A nanobody on the helical face of a DUF5611 domain-containing protein

The most distinctive residue of this site is a tyrosine at the end of a target helix, where the chain turns into a loop containing an aspartate, a proline and a glutamate. The target is the DUF5611 domain-containing protein from Thermoplasmatales, and the binder is a nanobody, a single antibody domain that reaches its target mainly through three loops, CDR1 to CDR3. Structures and binding effects alike are computed inferences here, not observations. Both chains are numbered sequentially from their first residue.

Target sequence: MVRDYPVKRNFKTDLETLLSKCRTYDPEANARDGHIFMSVPGLKRIEIYAEGKKIFVTTETDTGYREPEKTVKIYNALIEDLTGYSAKERKKMLTK

Starting nanobody: QVQLVESGGGLVQAGGSLRLSCAASESTFNIAVVGWFRQAPGPEREFVATIQTRFGLIYYRNSVKGRFTISRDNAKNTVYLQMNNMKPEDTAVYYCAARARSPKNWDSWLQYWGQGTQVTVSS

The predicted pose of the binder on its target:
């Protein structure tokens, strides 16, 4: 599933910056053709790219992983690091 | 500023063990990622093992899985690399490196590096 996330005005969306942030969650995160590929516990594949002031994220769930609440916390932290918006802030944007 | 000081390097025969230590000048609470990297002859330092401190995520390079163990002692602000069943291919300068939790910029994913410690595995 592809999701898009707005990025705060002062956050950089260039590939090098995004990859640097991703590597705090997966030191083997890599970039190919302007897209970042990585994994975390519970998400065996995450693909990320930026266009304008948005990032686009595709995920593939590891259905065998037994701690899905931990996965959600990690994913939300990753998205907050990339965009500057917490999950709470993003939820408020959708309901406004 | 975080200062990192490695110790424990040296010469070991193949199949042997060494334990590296990395003392940090600052609480690991302020460090987002800490770990070990190595450089053999060649242009690039390669990832060996890291700890992501917020969620306790531990990663190993595939070639060291089952042989190397990264750990930390938060009371001592120290990170360890236990290297067992060492092979000549493990010969390298080993670096401790870290990323701050709230860095000034994100241009480099690791901001702090130790001076390195030589590890040599003889056959």

The tyrosine is target Y25. In the starting model, binder F55 (CDR2) packed against it and against target K73, I74 and A77, while binder Y59 used its side chain to hydrogen-bond to the backbone of Y25. Beside them, binder L57 packed on target P41 and I74, and framework residue F47 on P27 and E28. On the other side, CDR3 supplied two tryptophans: W106 lay on target T17 and K21, and W109 on S20, R23 and P27. Binder V33 packed on T24, and R99 hydrogen-bonded to S20. This starting design was the first incumbent.

1. The first candidate carried N30S+A32R in CDR1 and S108T in CDR3. It was predicted to stabilize the complex, and all three swaps carried forward into a new incumbent. A32 had made no steady contact with the target, whereas R32 formed a salt bridge with target D81. Position 30 stayed clear of the target and position 108 still only grazed S20. W106 added packing on T24, while R99 lost its hydrogen bond to S20. The new pairing of opposite charges probably helped, though the three swaps were not tested separately.

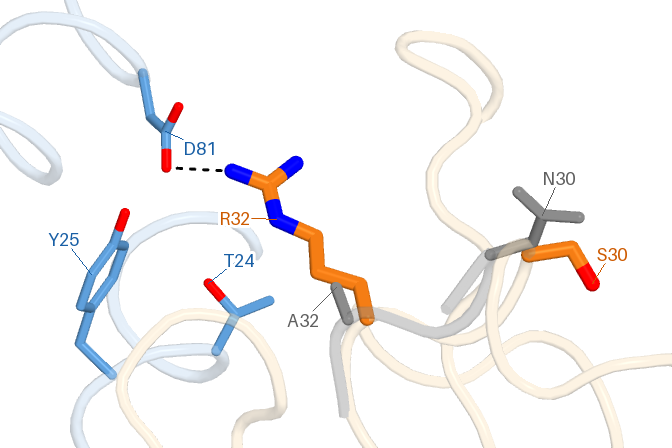
A32R and N30S, with old side chains in gray, new ones in orange, and target residues T24, Y25 and D81 in blue. These views use one predicted model apiece and draw its polar contacts as dashes; only those that persist from model to model count as bonds in the text.

2. Next came I58T in CDR2 with P103N in CDR3. The candidate was predicted to leave the stability of the complex about unchanged, so the incumbent stayed. Neither original residue had a steady target contact, and neither replacement gained one. F55 no longer packed on Y25, but its other contacts were kept. Swaps that sit away from the target probably had little to alter directly.

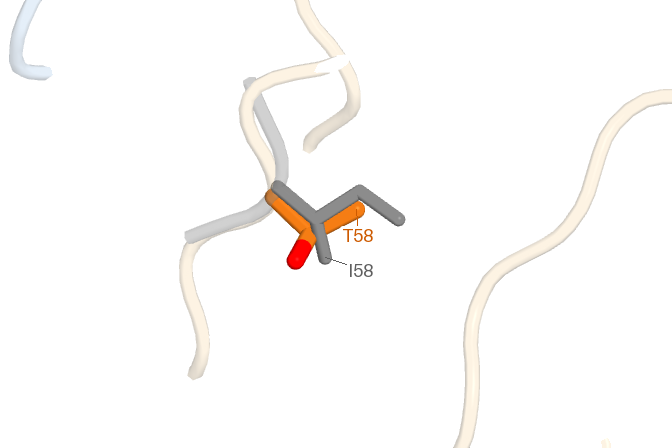
I58T, with no target residue close enough to be drawn.

3. This candidate combined R32K in CDR1, Q52I+F55I in CDR2 and W106F in CDR3. It was predicted to destabilize the complex strongly, and the incumbent was kept. Before the swaps, R32 paired with D81, Q52 made slight contact with T24 and Y25, F55 filled the patch around Y25, K73, I74 and A77, and W106 covered T17, S20, K21 and T24. The altered complex could not be placed reliably, so its new contacts are unknown. Losing aromatic surface at F55 and W106 may have contributed, but the blame cannot be divided.

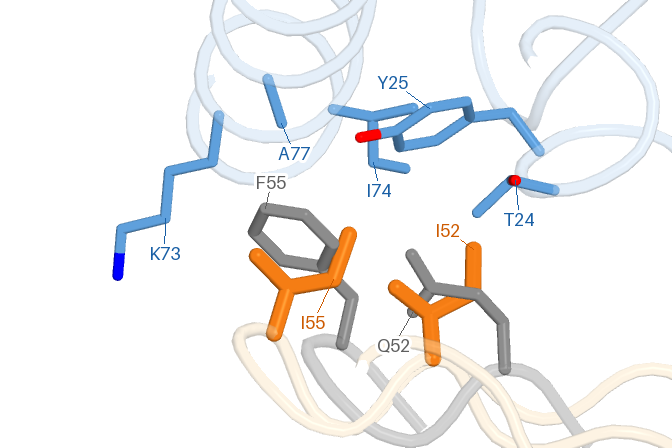
F55I and Q52I beside target residues T24, Y25, K73, I74 and A77.

4. L57A in CDR2 was paired with T108A in CDR3. The candidate was predicted to destabilize the complex, and the incumbent remained. L57 had packed on target P41 and I74; A57 reached neither. Position 108 continued to graze S20. Elsewhere, F55 lost its packing on Y25 and Y59 its packing on D26, while binder R54 gained a salt bridge with D81. The likeliest reason is that alanine is too small to replace leucine's greasy contact, a loss the new salt bridge did not appear to repay.

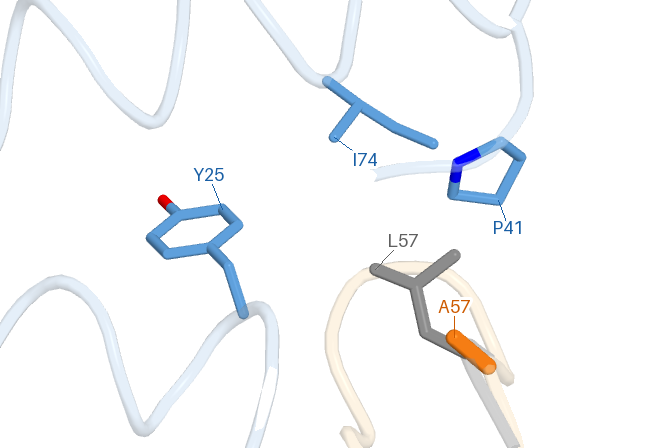
L57A beside target residues Y25, P41 and I74.

5. Y59F in CDR2 and R99Y in CDR3 were tried together. This candidate was predicted to destabilize the complex strongly, so it was set aside. F59 still packed on target D26 and P27, and also on Y25; Y99, like R99 before it, made only light contact. The larger change was a shift of the whole binding pose. W106 lost its contacts with T17 and S20, while R101 paired with D81 and D107 reached F11 and the backbone of K12. The contacts at the two swapped positions do not explain the size of the loss.

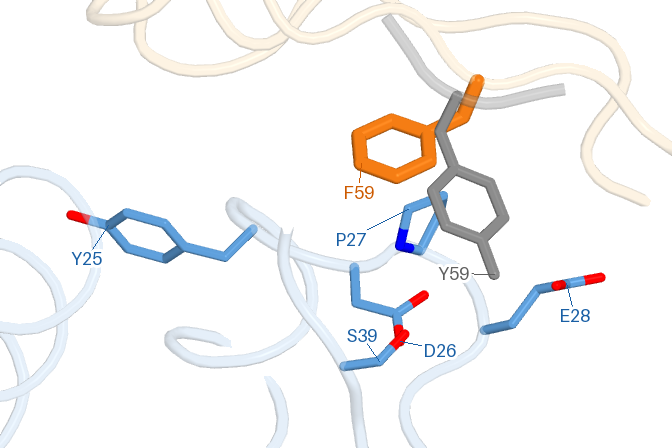
Y59F beside target residues Y25, D26, P27, E28 and S39.

6. The next candidate held Y59E in CDR2 and W106Y+D107R in CDR3. It was predicted to destabilize the complex strongly, leaving the incumbent in place. Y59 had packed on target D26 and P27, W106 on T17, S20, K21 and T24, and D107 had lightly touched S20. No dependable arrangement emerged for the changed binder. One plausible cause is that E59 put a negative charge beside the negative D26, although the other two swaps may have mattered as much.

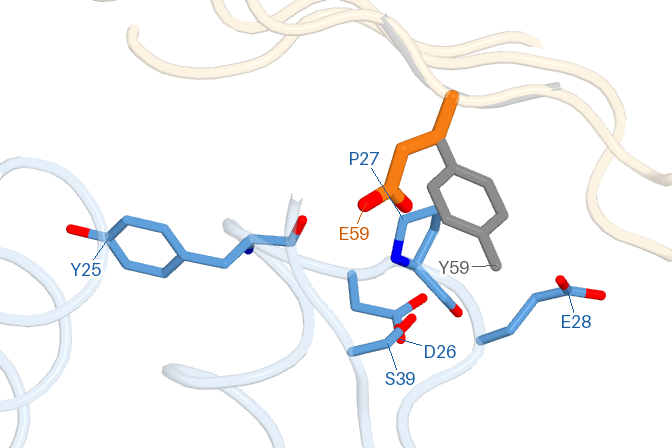
Y59E, laid onto the earlier design's pose, beside target residues Y25, D26, P27, E28 and S39.

7. Q52N+T53I+G56D in CDR2 were joined by P103N in CDR3. The candidate was predicted to stabilize the complex and became the incumbent, with all four swaps retained. Q52 had only skimmed target T24 and Y25, whereas the side chain of N52 hydrogen-bonded to the backbone of T24. Positions 53 and 56 had no steady contact before or after, and N103 came into light contact with F11 and K21. The new hydrogen bond is a reasonable explanation for the gain, but no swap was isolated.

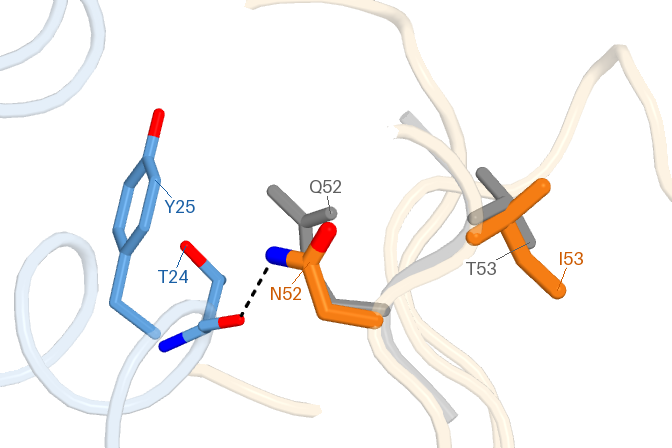
Q52N and T53I beside target residues T24 and Y25.

8. This candidate brought R54A+F55E in CDR2 and W106F+D107H in CDR3. It was predicted to destabilize the complex strongly, and the incumbent held. R54 and D107 had been peripheral, brushing A77 and S20 respectively. F55 and W106, by contrast, had broad packing: F55 on Y25, K73, I74 and A77, and W106 on T17, S20, K21 and T24. Their replacements had no reliable placement. A charged glutamate probably suited the greasy I74 and A77 poorly, but W106F changed a major contact at the same time.

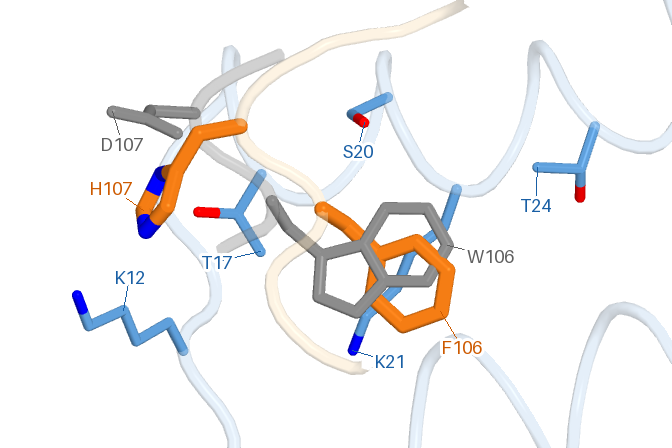
W106F and D107H beside target residues K12, T17, S20, K21 and T24.

9. Y59G in CDR2 came with R99Y+N103V in CDR3. The candidate was predicted to destabilize the complex strongly and was not adopted. In the incumbent, Y59 packed on target Y25, D26 and P27 and hydrogen-bonded to the backbone of Y25 and S39. G59 merely grazed P27, and neither Y99 nor V103 made a steady contact. The pose shifted, W106 lost T17 and S20, and D107 gained a salt bridge with K21. Since glycine has no side chain to restore tyrosine's contacts, that loss probably contributed.

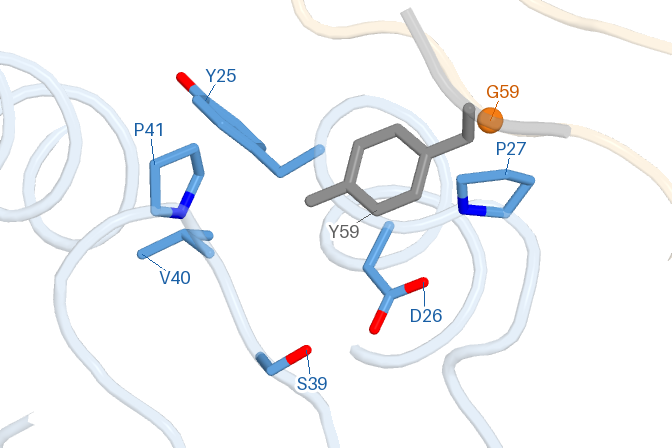
Y59G beside target residues Y25, D26, P27, S39, V40 and P41.

10. N52L+F55D in CDR2 and D107E+W109S in CDR3 formed the next candidate. It was predicted to destabilize the complex strongly, so nothing carried forward. N52 had hydrogen-bonded to the backbone of target T24, F55 had packed around Y25 and I74, and W109 had covered S20, R23, T24 and P27. D107 had made only slight contact. The new contacts could not be read with confidence. L52 cannot make a side-chain hydrogen bond, which may be part of the loss.

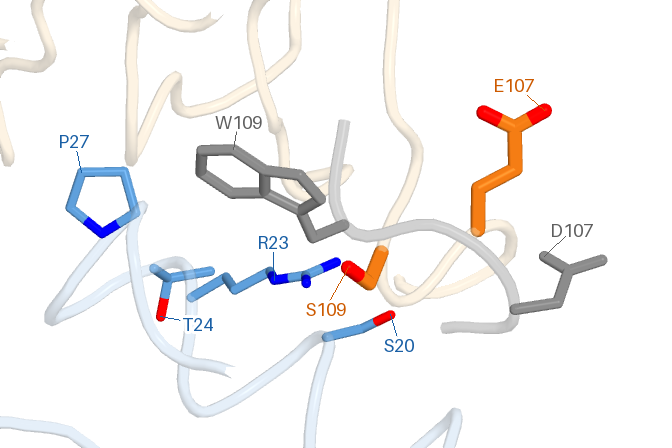
W109S and D107E, laid onto the earlier design's pose, beside target residues S20, R23, T24 and P27.

11. Three CDR2 swaps, N52K+F55W+L57R, were tried together. The candidate was predicted to destabilize the complex strongly, and the incumbent stayed. The originals had provided the hydrogen bond to T24, the packing around Y25, K73, I74 and A77, and the packing on P41 and I74. Where the replacements would settle remained unclear. A charged arginine was probably a poor substitute for leucine against P41 and I74; whether F55W was harmful by itself cannot be told.

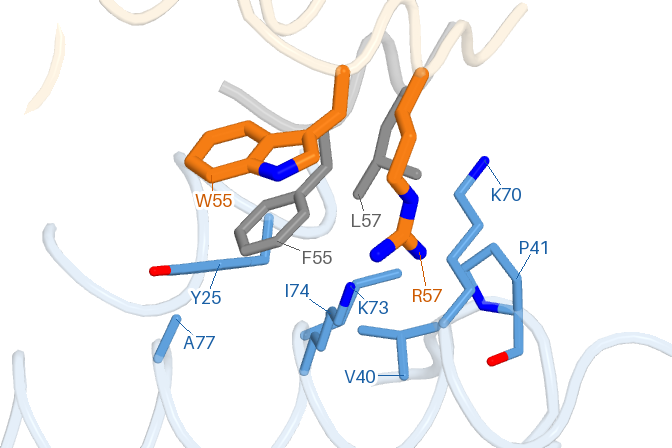
F55W and L57R, laid onto the earlier design's pose, beside target residues Y25, V40, P41, K70, K73, I74 and A77.

12. R54K in CDR2 accompanied T108S+W109Y+Q111P in CDR3. Stability was predicted to be about the same, and the incumbent was retained. Y109 still packed on target S20, R23 and T24, lost P27, and added a side-chain hydrogen bond to the backbone of R23. The other three positions had little or no target contact before or after. W106 lost T17 and its backbone hydrogen bond to S20. Tyrosine, also aromatic, probably preserved enough of tryptophan's packing to balance these losses.

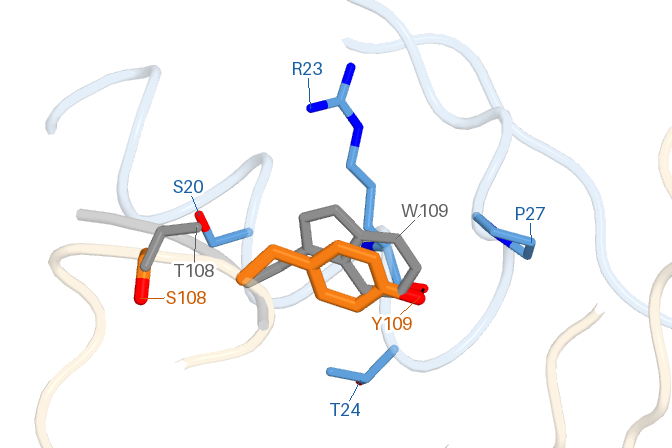
W109Y and T108S beside target residues S20, R23, T24 and P27.

13. This candidate combined T50K+F55Y+L57S in CDR2 with N103I in CDR3. It was predicted to destabilize the complex strongly and was left behind. T50 had packed on target P27, F55 on Y25, K73, I74 and A77, and L57 on P41 and I74; N103 had only brushed F11 and K21. The resulting complex was too uncertain to describe. Small, polar S57 probably offered less to P41 and I74, but F55Y and the other swaps remain tangled with it.

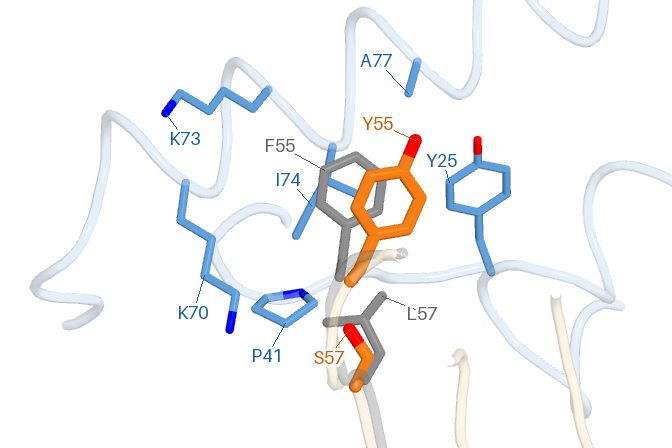
F55Y and L57S, laid onto the earlier design's pose, beside target residues Y25, P41, K70, K73, I74 and A77.

14. R32Y in CDR1, T50E+L57N in CDR2 and T108V in CDR3 came next. The candidate was predicted to destabilize the complex strongly, and the incumbent survived. R32 had paired with target D81, T50 had packed on P27, and L57 had packed on P41 and I74, while T108 was marginal. No trustworthy contacts were available for the replacements. Y32 lacks the positive charge that had matched D81, a likely but unisolated part of the loss.

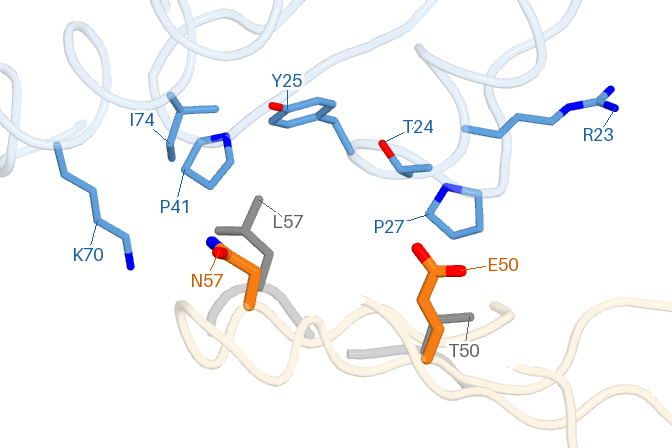
L57N and T50E, laid onto the earlier design's pose, beside target residues R23, T24, Y25, P27, P41, K70 and I74.

15. I31F in CDR1 was joined by T50P in CDR2. This candidate was predicted to stabilize the complex, and both swaps entered a new incumbent. Position 31 had no steady target contact in either form, and P50 packed on target P27 just as T50 had. The unswapped N103 gained a hydrogen bond to K21. That extra polar contact may have helped, but the contacts do not show which swap was responsible.

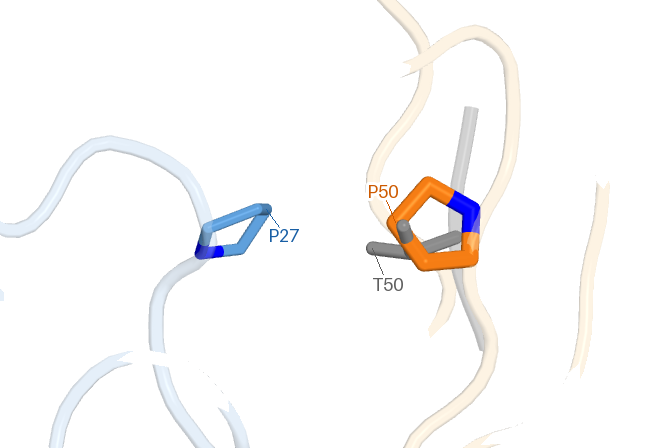
T50P beside target residue P27.

16. P50Y in CDR2 and N103L in CDR3 were then combined. The candidate was predicted to destabilize the complex, so the incumbent was kept. Y50 still packed on target P27 and its side chain gained hydrogen bonds to the backbone of R23 and T24. L103 packed on F11 and D81 but gave up the hydrogen bond to K21. W106 lost T17 and W109 lost T24. The swap of polar asparagine for leucine may have cost more than it gained, yet the contacts alone do not settle the matter.

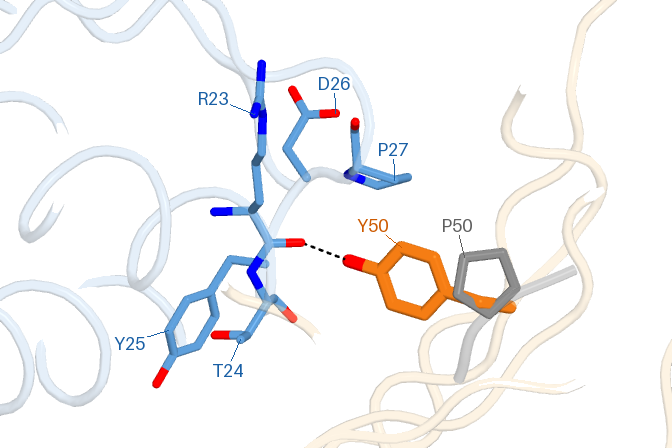
P50Y beside target residues R23, T24, Y25, D26 and P27.

17. Two CDR3 swaps, D107K+W109E, made up this candidate. It was predicted to leave stability about unchanged, and the incumbent stayed. W109 had packed on target S20, R23, T24 and P27; E109 had no steady contact. W106 also lost T17 and its backbone hydrogen bond to S20. In return, R32 packed on T24, and N103 packed on F11 and hydrogen-bonded to the backbone of D81. K107 also removed the negative charge that D107 had held near negative E16, which may have helped offset the losses.

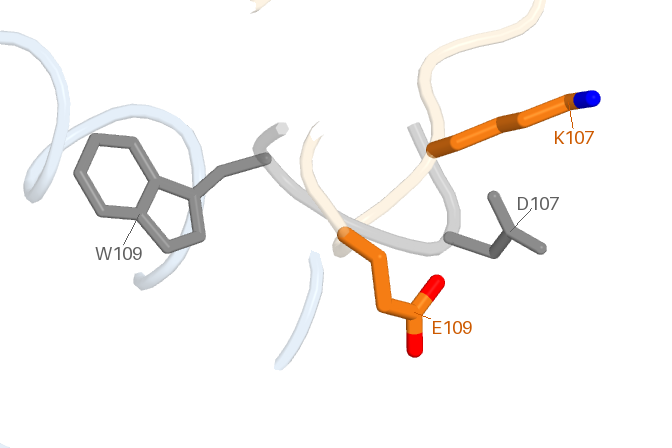
W109E and D107K, with the old binder laid onto the new pose and no target residue close enough to be drawn.

18. The last candidate carried R32N in CDR1, N52F+L57F in CDR2 and W109E in CDR3. It was predicted to destabilize the complex strongly, and the incumbent was unchanged. The original residues had supplied the salt bridge to target D81, the hydrogen bond to the backbone of T24, the packing on P41 and I74, and the packing around S20, R23, T24 and P27. Their replacements could not be positioned reliably. N32 has no charge to pair with D81, which probably contributed, but four simultaneous swaps leave the cause open.

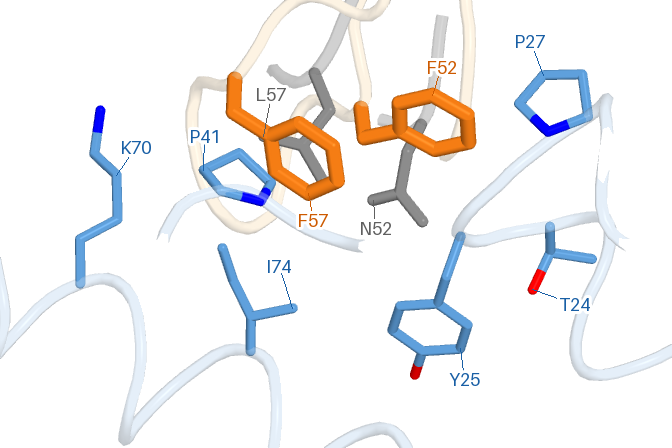
L57F and N52F beside target residues T24, Y25, P27, P41, K70 and I74.

The best design overall was the candidate from paragraph 15. It differs from the start by N30S+I31F+A32R+T50P+Q52N+T53I+G56D+P103N+S108T and was predicted to stabilize the complex strongly relative to that start, with a confidently modelled interface.

Final nanobody: QVQLVESGGGLVQAGGSLRLSCAASESTFSFRVVGWFRQAPGPEREFVAPINIRFDLIYYRNSVKGRFTISRDNAKNTVYLQMNNMKPEDTAVYYCAARARSNKNWDTWLQYWGQGTQVTVSS

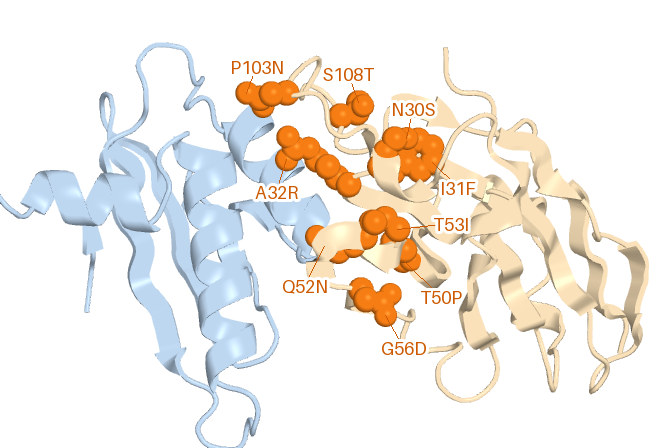
The whole final complex, with the target in pale blue, the binder in pale orange, and side chains that differ from the start as orange spheres.

What this target wants from a binder, as far as the predictions go, is a greasy CDR2 core edged with well-placed polar groups. They favor phenylalanine at 55, against Y25, K73, I74 and A77, and leucine at 57, against P41 and I74. Every candidate that changed either one was predicted to lose stability, but always alongside other swaps. Y59, which packs beside Y25 and P27 and hydrogen-bonds to the backbone of Y25, shows the same pattern, and so does W106 over T17, S20, K21 and T24.

Around that core, the predictions favor arginine at 32, opposite D81, and asparagine at 52, bonded to the backbone of T24. Proline at 50 is favored against P27, and asparagine at 103 can bond to K21, though the benefit of each was never isolated. W109 seems more forgiving: tyrosine, and even glutamate alongside D107K, left predicted stability about unchanged, while serine and glutamate in other combinations accompanied large losses.

The predictions advise against charged or shortened side chains at 55 and 57, and against removing the tyrosine at 59. They also urge caution with R99Y, which twice accompanied a shifted pose, both times together with a change at 59. Finally, a new contact is no guarantee of a gain: several candidates acquired salt bridges or hydrogen bonds and were still predicted to destabilize the complex.